Interviewer: The starting design is a 73-residue minibinder with this sequence: MTKEEGLEMMKPEIKNFAKNMKENAGEEMMKKWMRENPDDIADMFVDMAKSEGVEGAEELYEELKAMVLAAIS

Its target is an Excalibur calcium-binding domain-containing protein from Deinococcus: MRKTLFALSTLFLLPSALALPGETRAVARLHAKPDAGSAVLLTLKADTPLDIRTCTAGLKGWCQVTAQKKTGYVPRSQVYGKGNCAELIAVGLRDLQPGEASYNKSRDRDGDGKGCDKVP

Backbone model:
């Protein structure tokens, strides 16, 4: 009697598809809440890898990130997102201002001071 | 940390901020943006001072704003 080998691969659980790879570009604090007065969970050195889950709007916004196996909040302006503008926009890193770590000229080709302001 | 200590800590942070923006956006865009948004930038540095534990960080707003504007001169 041949046993039918049933592959247990029918449940493929994907992590959130909206996590964007990123990094810090300077020292940053990982906060428990999106508030500068909230508890600091970690101090992150420059060039620390981040998984960016979502960011709120504006220069004073916050990104929820995972760094060094901890999830918390970093000021959006201190978060560098890796990817194209469509990928950045998907996590809320849009309308980037020149003072934000994610801003650069290639993300603001029309030079209006807003990086990733258009969905490609 | 005292307000005086906080101001001294913020000086190199504001210089690095301006340097990084000049590299990423160019000098003309940096100057334009910093002159047009001094209140938002000052709020960013008030929040940084709060994050560092500076007592009375909100009271530094006008001084931080002036330091930001001076950094682009």
């Amino acid at each position: 009697m041949r046993k039918t080998l049933f592959a247990l691969s029918t449940l493929f659980l994907l992590p959130s598809a909206l996590a964007l790879p990123g990094e810090t570009r300077a020292v940053a604090r990982l906060h428990a809440k999106p508030d500068a007065g909230s508890a600091v969970l970690l101090t992150l050195k420059a060039d620390t890898p981040l998984d960016i889950r979502t960011c709120t709007a504006g220069l004073k916004g916050w990104c929820q990130v995972t760094a060094q196996k901890k999830t918390g909040y970093v000021p959006r302006s201190q978060v560098y997102g890796k990817g194209n503008c469509a990928e950045l926009i998907a996590v809320g890193l849009r309308d980037l201002q020149p003072g934000e770590a994610s801003y650069n000229k290639s993300r603001d080709r029309d030079g209006d001071g807003k990086g990733c302001d258009k969905v490609p | 940390m005292t307000k005086e200590e906080g101001l001294e800590m913020m000086k190199p942070e504001i210089k690095n901020f301006a340097k990084n923006m000049k590299e990423n956006a160019g000098e003309e865009m940096m100057k334009k943006w910093m002159r047009e948004n001094p209140d938002d930038i000052a709020d960013m540095f008030v929040d940084m001072a709060k994050s560092e534990g500076v007592e009375g960080a909100e009271e530094l707003y006008e001084e931080l704003k002036a330091m930001v504007l001076a950094a682009i001169s």

How does the binder sit?

Designer: Every structure and binding outcome here comes from computation, not measurement. The binder lays its first two helices against a surface made mostly of loops. Its F17, M21, A25, M29 and W33 gather around the target loop carrying Q97, P98, G99 and Y103, while its W33 and M44 rest on target L59. Along helix 2, binder D43 and E52 form salt bridges with target K60 and R29 respectively, and binder S51 hydrogen-bonds to target H31.

Interviewer: What does N24D+A25D do in helix 1?

Designer: Predicted binding is far weaker. Binder A25 originally rests on target Y103, with N24 grazing the target from Y103 to K105, and the variant has no reliable placement. Burying a carboxylate against an aromatic ring could be costly, but either replacement may be responsible.

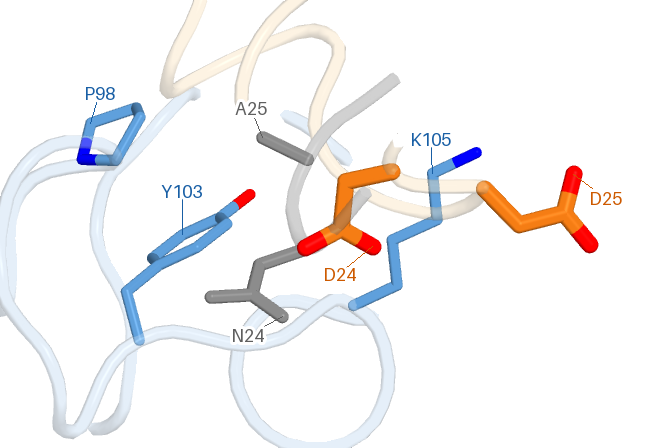
N24D+A25D is laid onto the earlier pose near target P98, Y103 and K105, with old side chains gray, new ones orange and target residues blue. Dashes in these pictures mark polar contacts in a single prediction; the text goes by what most predictions agree on, which may be fewer bonds.

Interviewer: And D43N, in helix 2?

Designer: It ranks lower than the start. The salt bridge to target K60 gives way to a glancing contact. Binder D40 gains a contact with target L59, while binder M21 loses one with target G99. Asparagine is about the size of aspartate, so the missing charge is the likely cause.

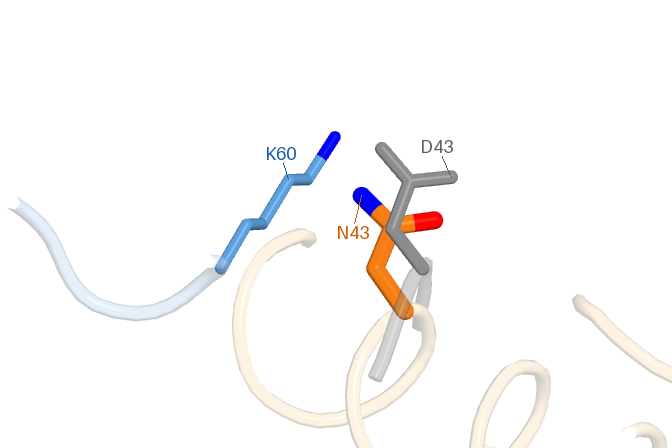
D43N is shown with target K60.

Interviewer: How does D47Y+E52R fare?

Designer: It ranks far worse. In helix 2, D47 lies against target A36 and E52 pairs with target R29, but after the replacements no dependable pose emerges. Arginine facing arginine should repel, and tyrosine may crowd its site, though this variant cannot separate those effects.

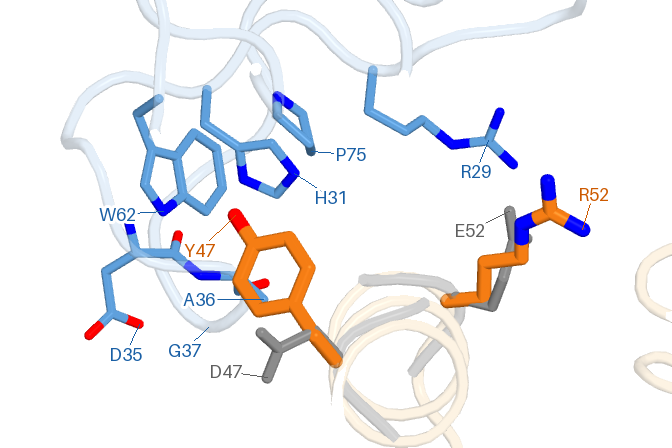
D47Y+E52R is laid onto the earlier pose near target R29, H31 and A36.

Interviewer: What about D43Y?

Designer: That ranks far lower than the start, and the binder's position becomes uncertain. Tyrosine cannot make the salt bridge to target K60. Both neutral replacements here do worse than aspartate, and the ring's bulk may explain the larger drop.

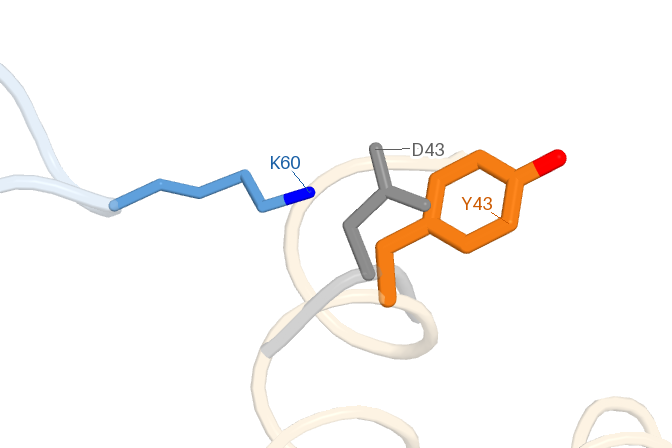
D43Y appears beside target K60.

Interviewer: What happens with P38A?

Designer: Predicted binding is stronger, and this becomes the running best. Neither residue at this helix 2 position steadily touches the target, but nearby binder D40 gains a salt bridge to target K60. Proline restricts the backbone and lacks an amide hydrogen, so alanine may let the helix present D40 more favorably.

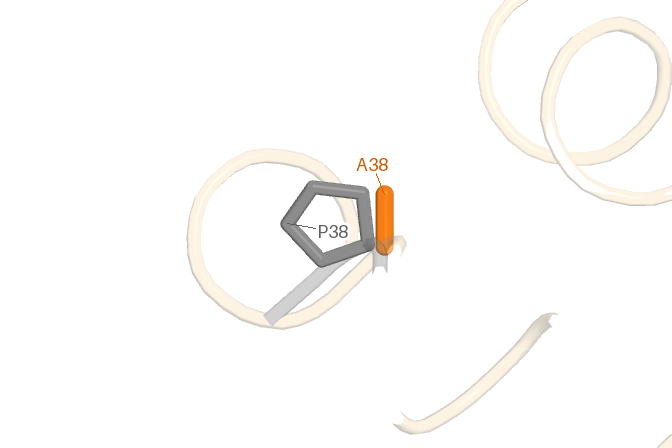
P38A is shown with no target residue close enough to draw.

Interviewer: With A38 carried forward, how does D47N+S51R do?

Designer: It ranks far worse. In the running best, binder D47 lies on target A36, while binder S51 hydrogen-bonds to target H31 and shares a backbone hydrogen bond with that same A36. The variant cannot be placed with confidence. Arginine may be too large for the serine's site and unwelcome near target R29, though D47N could also contribute.

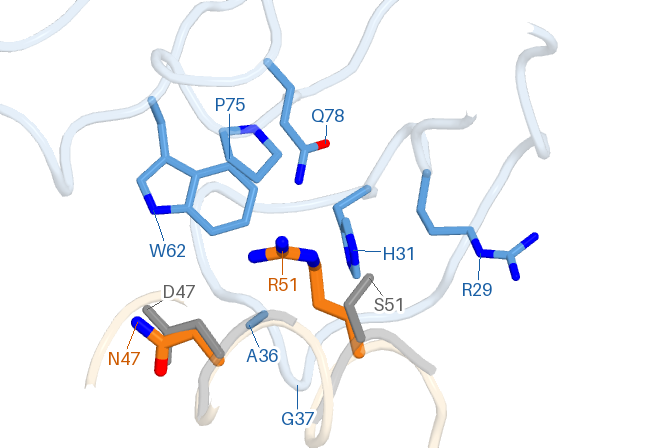
D47N+S51R is laid onto the earlier pose near target R29, H31 and A36.

Interviewer: And A25V+S51E?

Designer: Predicted binding is much weaker. Two small binder residues, A25 against target Y103 and S51 bonded to target H31, both grow, and no clear binding mode remains. Either site may be short of room, and branched valine also suits a helix less well than alanine.

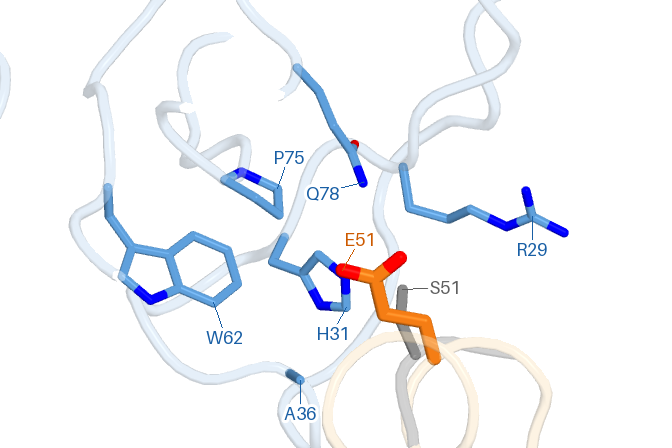
S51E is shown with target R29, H31, A36 and W62.

Interviewer: What comes of N16R+E52D?

Designer: This variant ranks higher, so both replacements carry forward. In helix 1, N16 has no steady partner, whereas the longer R16 hydrogen-bonds to the backbone of target R25 and lies against target A26. Binder D52 keeps the salt bridge to target R29. Elsewhere, binder D40 settles against target K60, and binder M29 leaves target G113. Arginine's reach is a plausible explanation, but neither replacement appears alone.

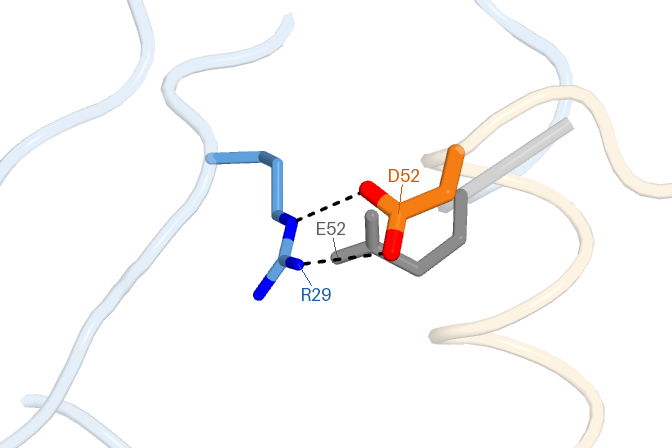
E52D is shown with target R29.

Interviewer: How about F17Y, next door in helix 1?

Designer: It ranks better and becomes the running best. The ring still lies on target G99, and the added hydroxyl hydrogen-bonds to that glycine's backbone. Glycine leaves its backbone accessible, so the gain probably comes from adding a polar bond while preserving the packing.

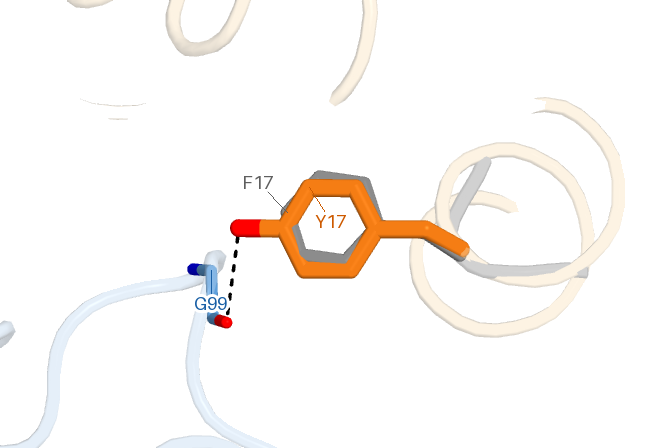
F17Y appears beside target G99.

Interviewer: What does M29F+M44F do?

Designer: Predicted binding is far weaker. These helix 2 methionines rest on target P98 and L59 respectively, and with phenylalanines the model finds no trustworthy arrangement. Both kinds of side chain are hydrophobic, which points to shape: a rigid ring may not fit in at least one place where methionine can bend.

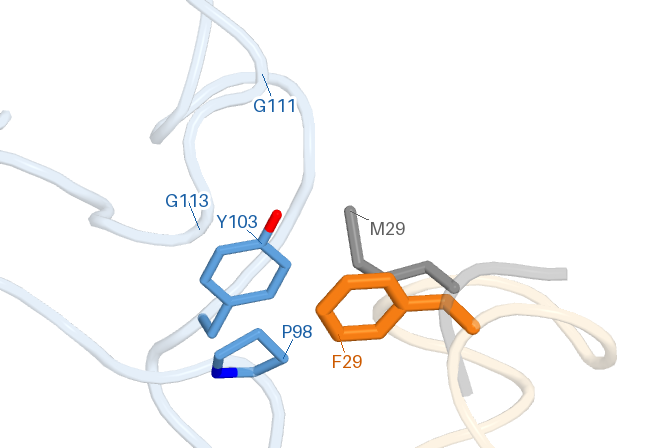
M29F is shown with target P98, Y103, G111 and G113.

Interviewer: And A25Y by itself?

Designer: It ranks far lower. Alanine's contact with target Y103 gives way to a complex with no reliable pose. This single replacement suggests that there is little room here, which also fits the paired variants containing aspartate or valine at this position.

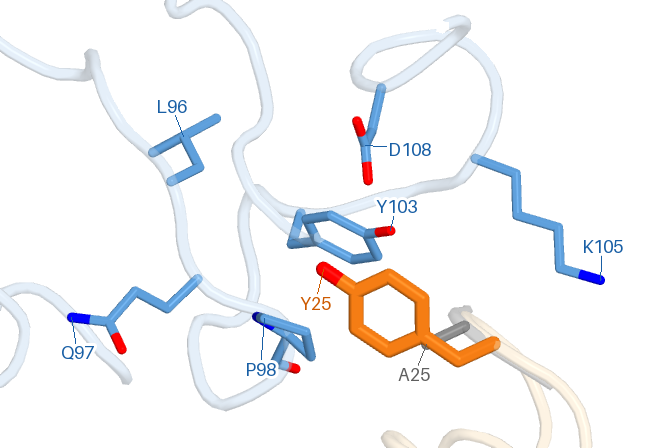
A25Y is laid onto the earlier pose near target P98, Y103 and K105.

Interviewer: Where does Y17L+W33Y land?

Designer: It ranks lower than the running best. Binder L17 still touches target G99 but cannot hydrogen-bond through its side chain. Binder Y33 keeps tryptophan's contacts with target Q97, P98 and G99, including the hydrogen bond, but no longer reaches target L59. Binder R16 also loses its bond to target R25, and binder D40 and S51 lose their packing against target K60 and R29, although binder M29 regains target G113. Either smaller side chain could be loosening the fit.

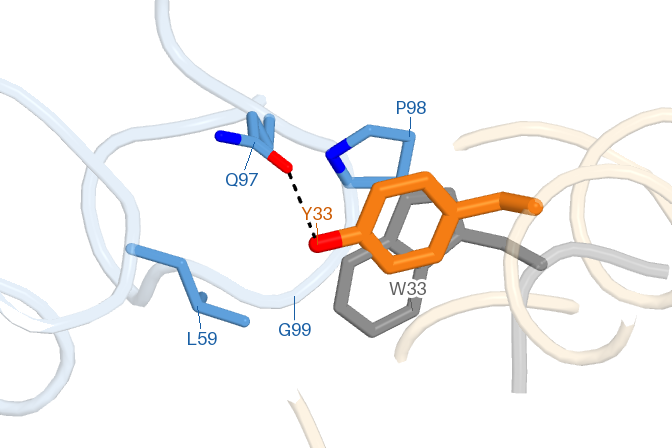
W33Y is shown with target L59, Q97, P98 and G99.

Interviewer: What about N24Y?

Designer: Predicted binding is much weaker. In the running best, binder N24 shares a backbone-to-backbone hydrogen bond with target K105. Tyrosine loses it and only brushes target R25, Y103, N104 and K105. The larger side chain may hold the two backbones apart.

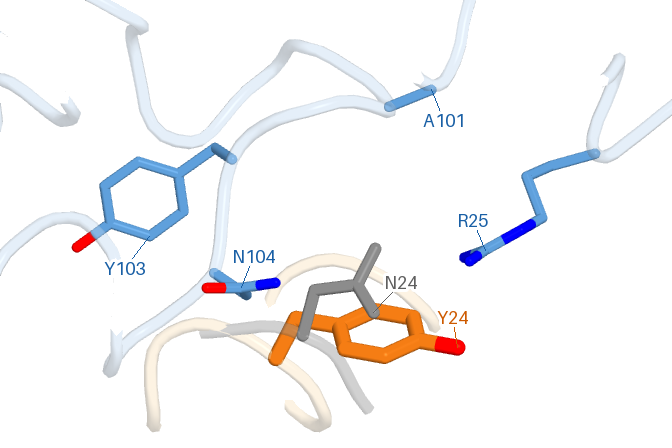
N24Y is shown with target R25, A101, Y103 and N104.

Interviewer: How does E13Y, in helix 1, compare?

Designer: It ranks worse. Binder E13 forms a salt bridge with target R29 in the running best, and tyrosine finds no lasting partner. The same secondary contacts shift as with Y17L+W33Y, with losses at binder R16, D40 and S51 and a gain at M29. Losing the charge pair is the simplest reading.

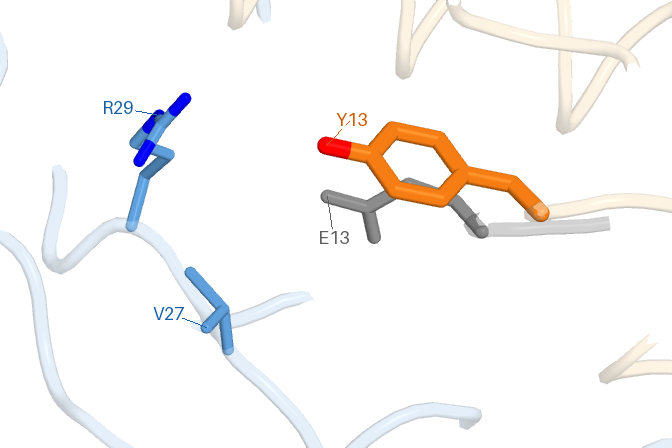
E13Y appears with target V27 and R29.

Interviewer: And N20Q+D43Y?

Designer: Predicted binding is weaker. Binder N20 hydrogen-bonds to the backbone of target R25, which the longer glutamine only grazes. Binder Y43 gives up the salt bridge to target K60, and the same contacts at binder R16, D40 and S51 disappear. The drop is milder than for D43Y in the starting design, perhaps because D40 now also pairs with that lysine, but the backgrounds differ in several ways.

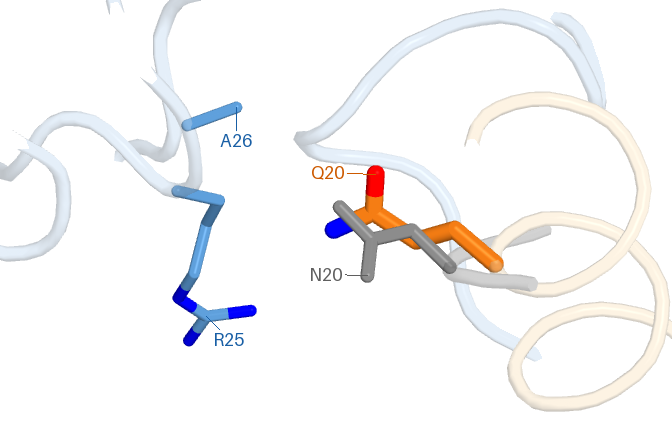
N20Q is shown with target R25 and A26.

Interviewer: What happens with G26N, in the loop after helix 1?

Designer: It ranks far worse. Binder G26 only skims target K105, yet the variant has no convincing pose, so the contacts don't explain this. The turn may need a backbone shape that glycine adopts most easily.

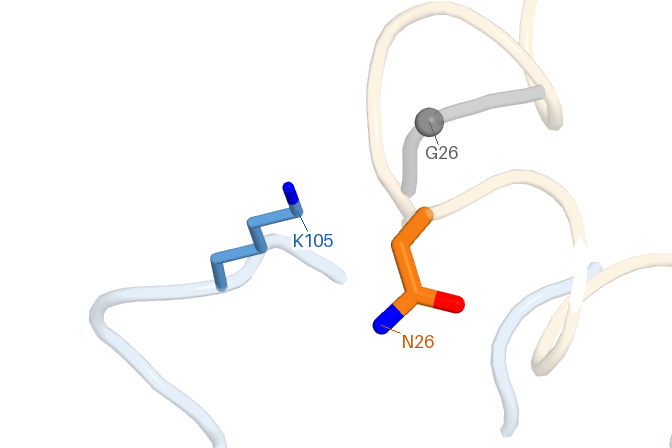
G26N appears beside target K105.

Interviewer: How does E58D+A71E do, in helix 3?

Designer: It ranks higher, and both replacements stay. Neither position steadily touches the target before or after, so the interface offers no explanation. An effect on overall charge or on the helix itself is possible.

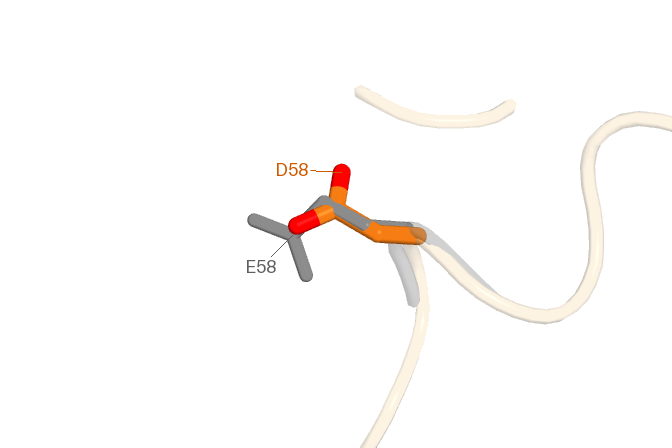
E58D is shown with no target residue close enough to draw.

Interviewer: Which design is best overall?

Designer: That one, which ranks far better than the start and carries N16R+F17Y+P38A+E52D+E58D+A71E. Its sequence is: MTKEEGLEMMKPEIKRYAKNMKENAGEEMMKKWMRENADDIADMFVDMAKSDGVEGADELYEELKAMVLAEIS

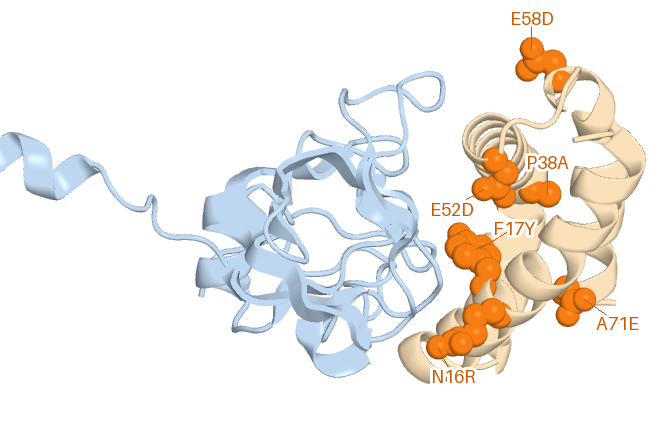
The final complex shows the target in pale blue and the binder in pale orange, with side chains that differ from the start as orange spheres.

Interviewer: So what does this target want from a binder?

Designer: The predictions favor a closely fitted hydrophobic patch around target P98, G99 and L59, supplied by binder Y17, M21, M29, W33 and M44. The two aromatic residues also make hydrogen bonds, Y17 to the backbone of target G99 and W33 to target Q97. Polar side chains of suitable length serve other sites, with binder R16 and N20 bonding to the backbone of target R25 and binder S51 to target H31.

They also favor acids facing two of the target's basic residues: binder E13 and D52 at target R29, and binder D40 and D43 at target K60. Away from direct contact, alanine is preferred to proline at binder position 38.

Predicted binding is weaker in variants that remove or reverse the charge at binder positions 13, 43 or 52, shrink Y17 and W33 together, or replace M29 and M44 together with phenylalanine. Variants that enlarge S51 also rank far lower, though each carries a second replacement. Where helix 1 ends beside target Y103 to K105, the predictions favor keeping binder N24, A25 and G26 and avoiding added bulk.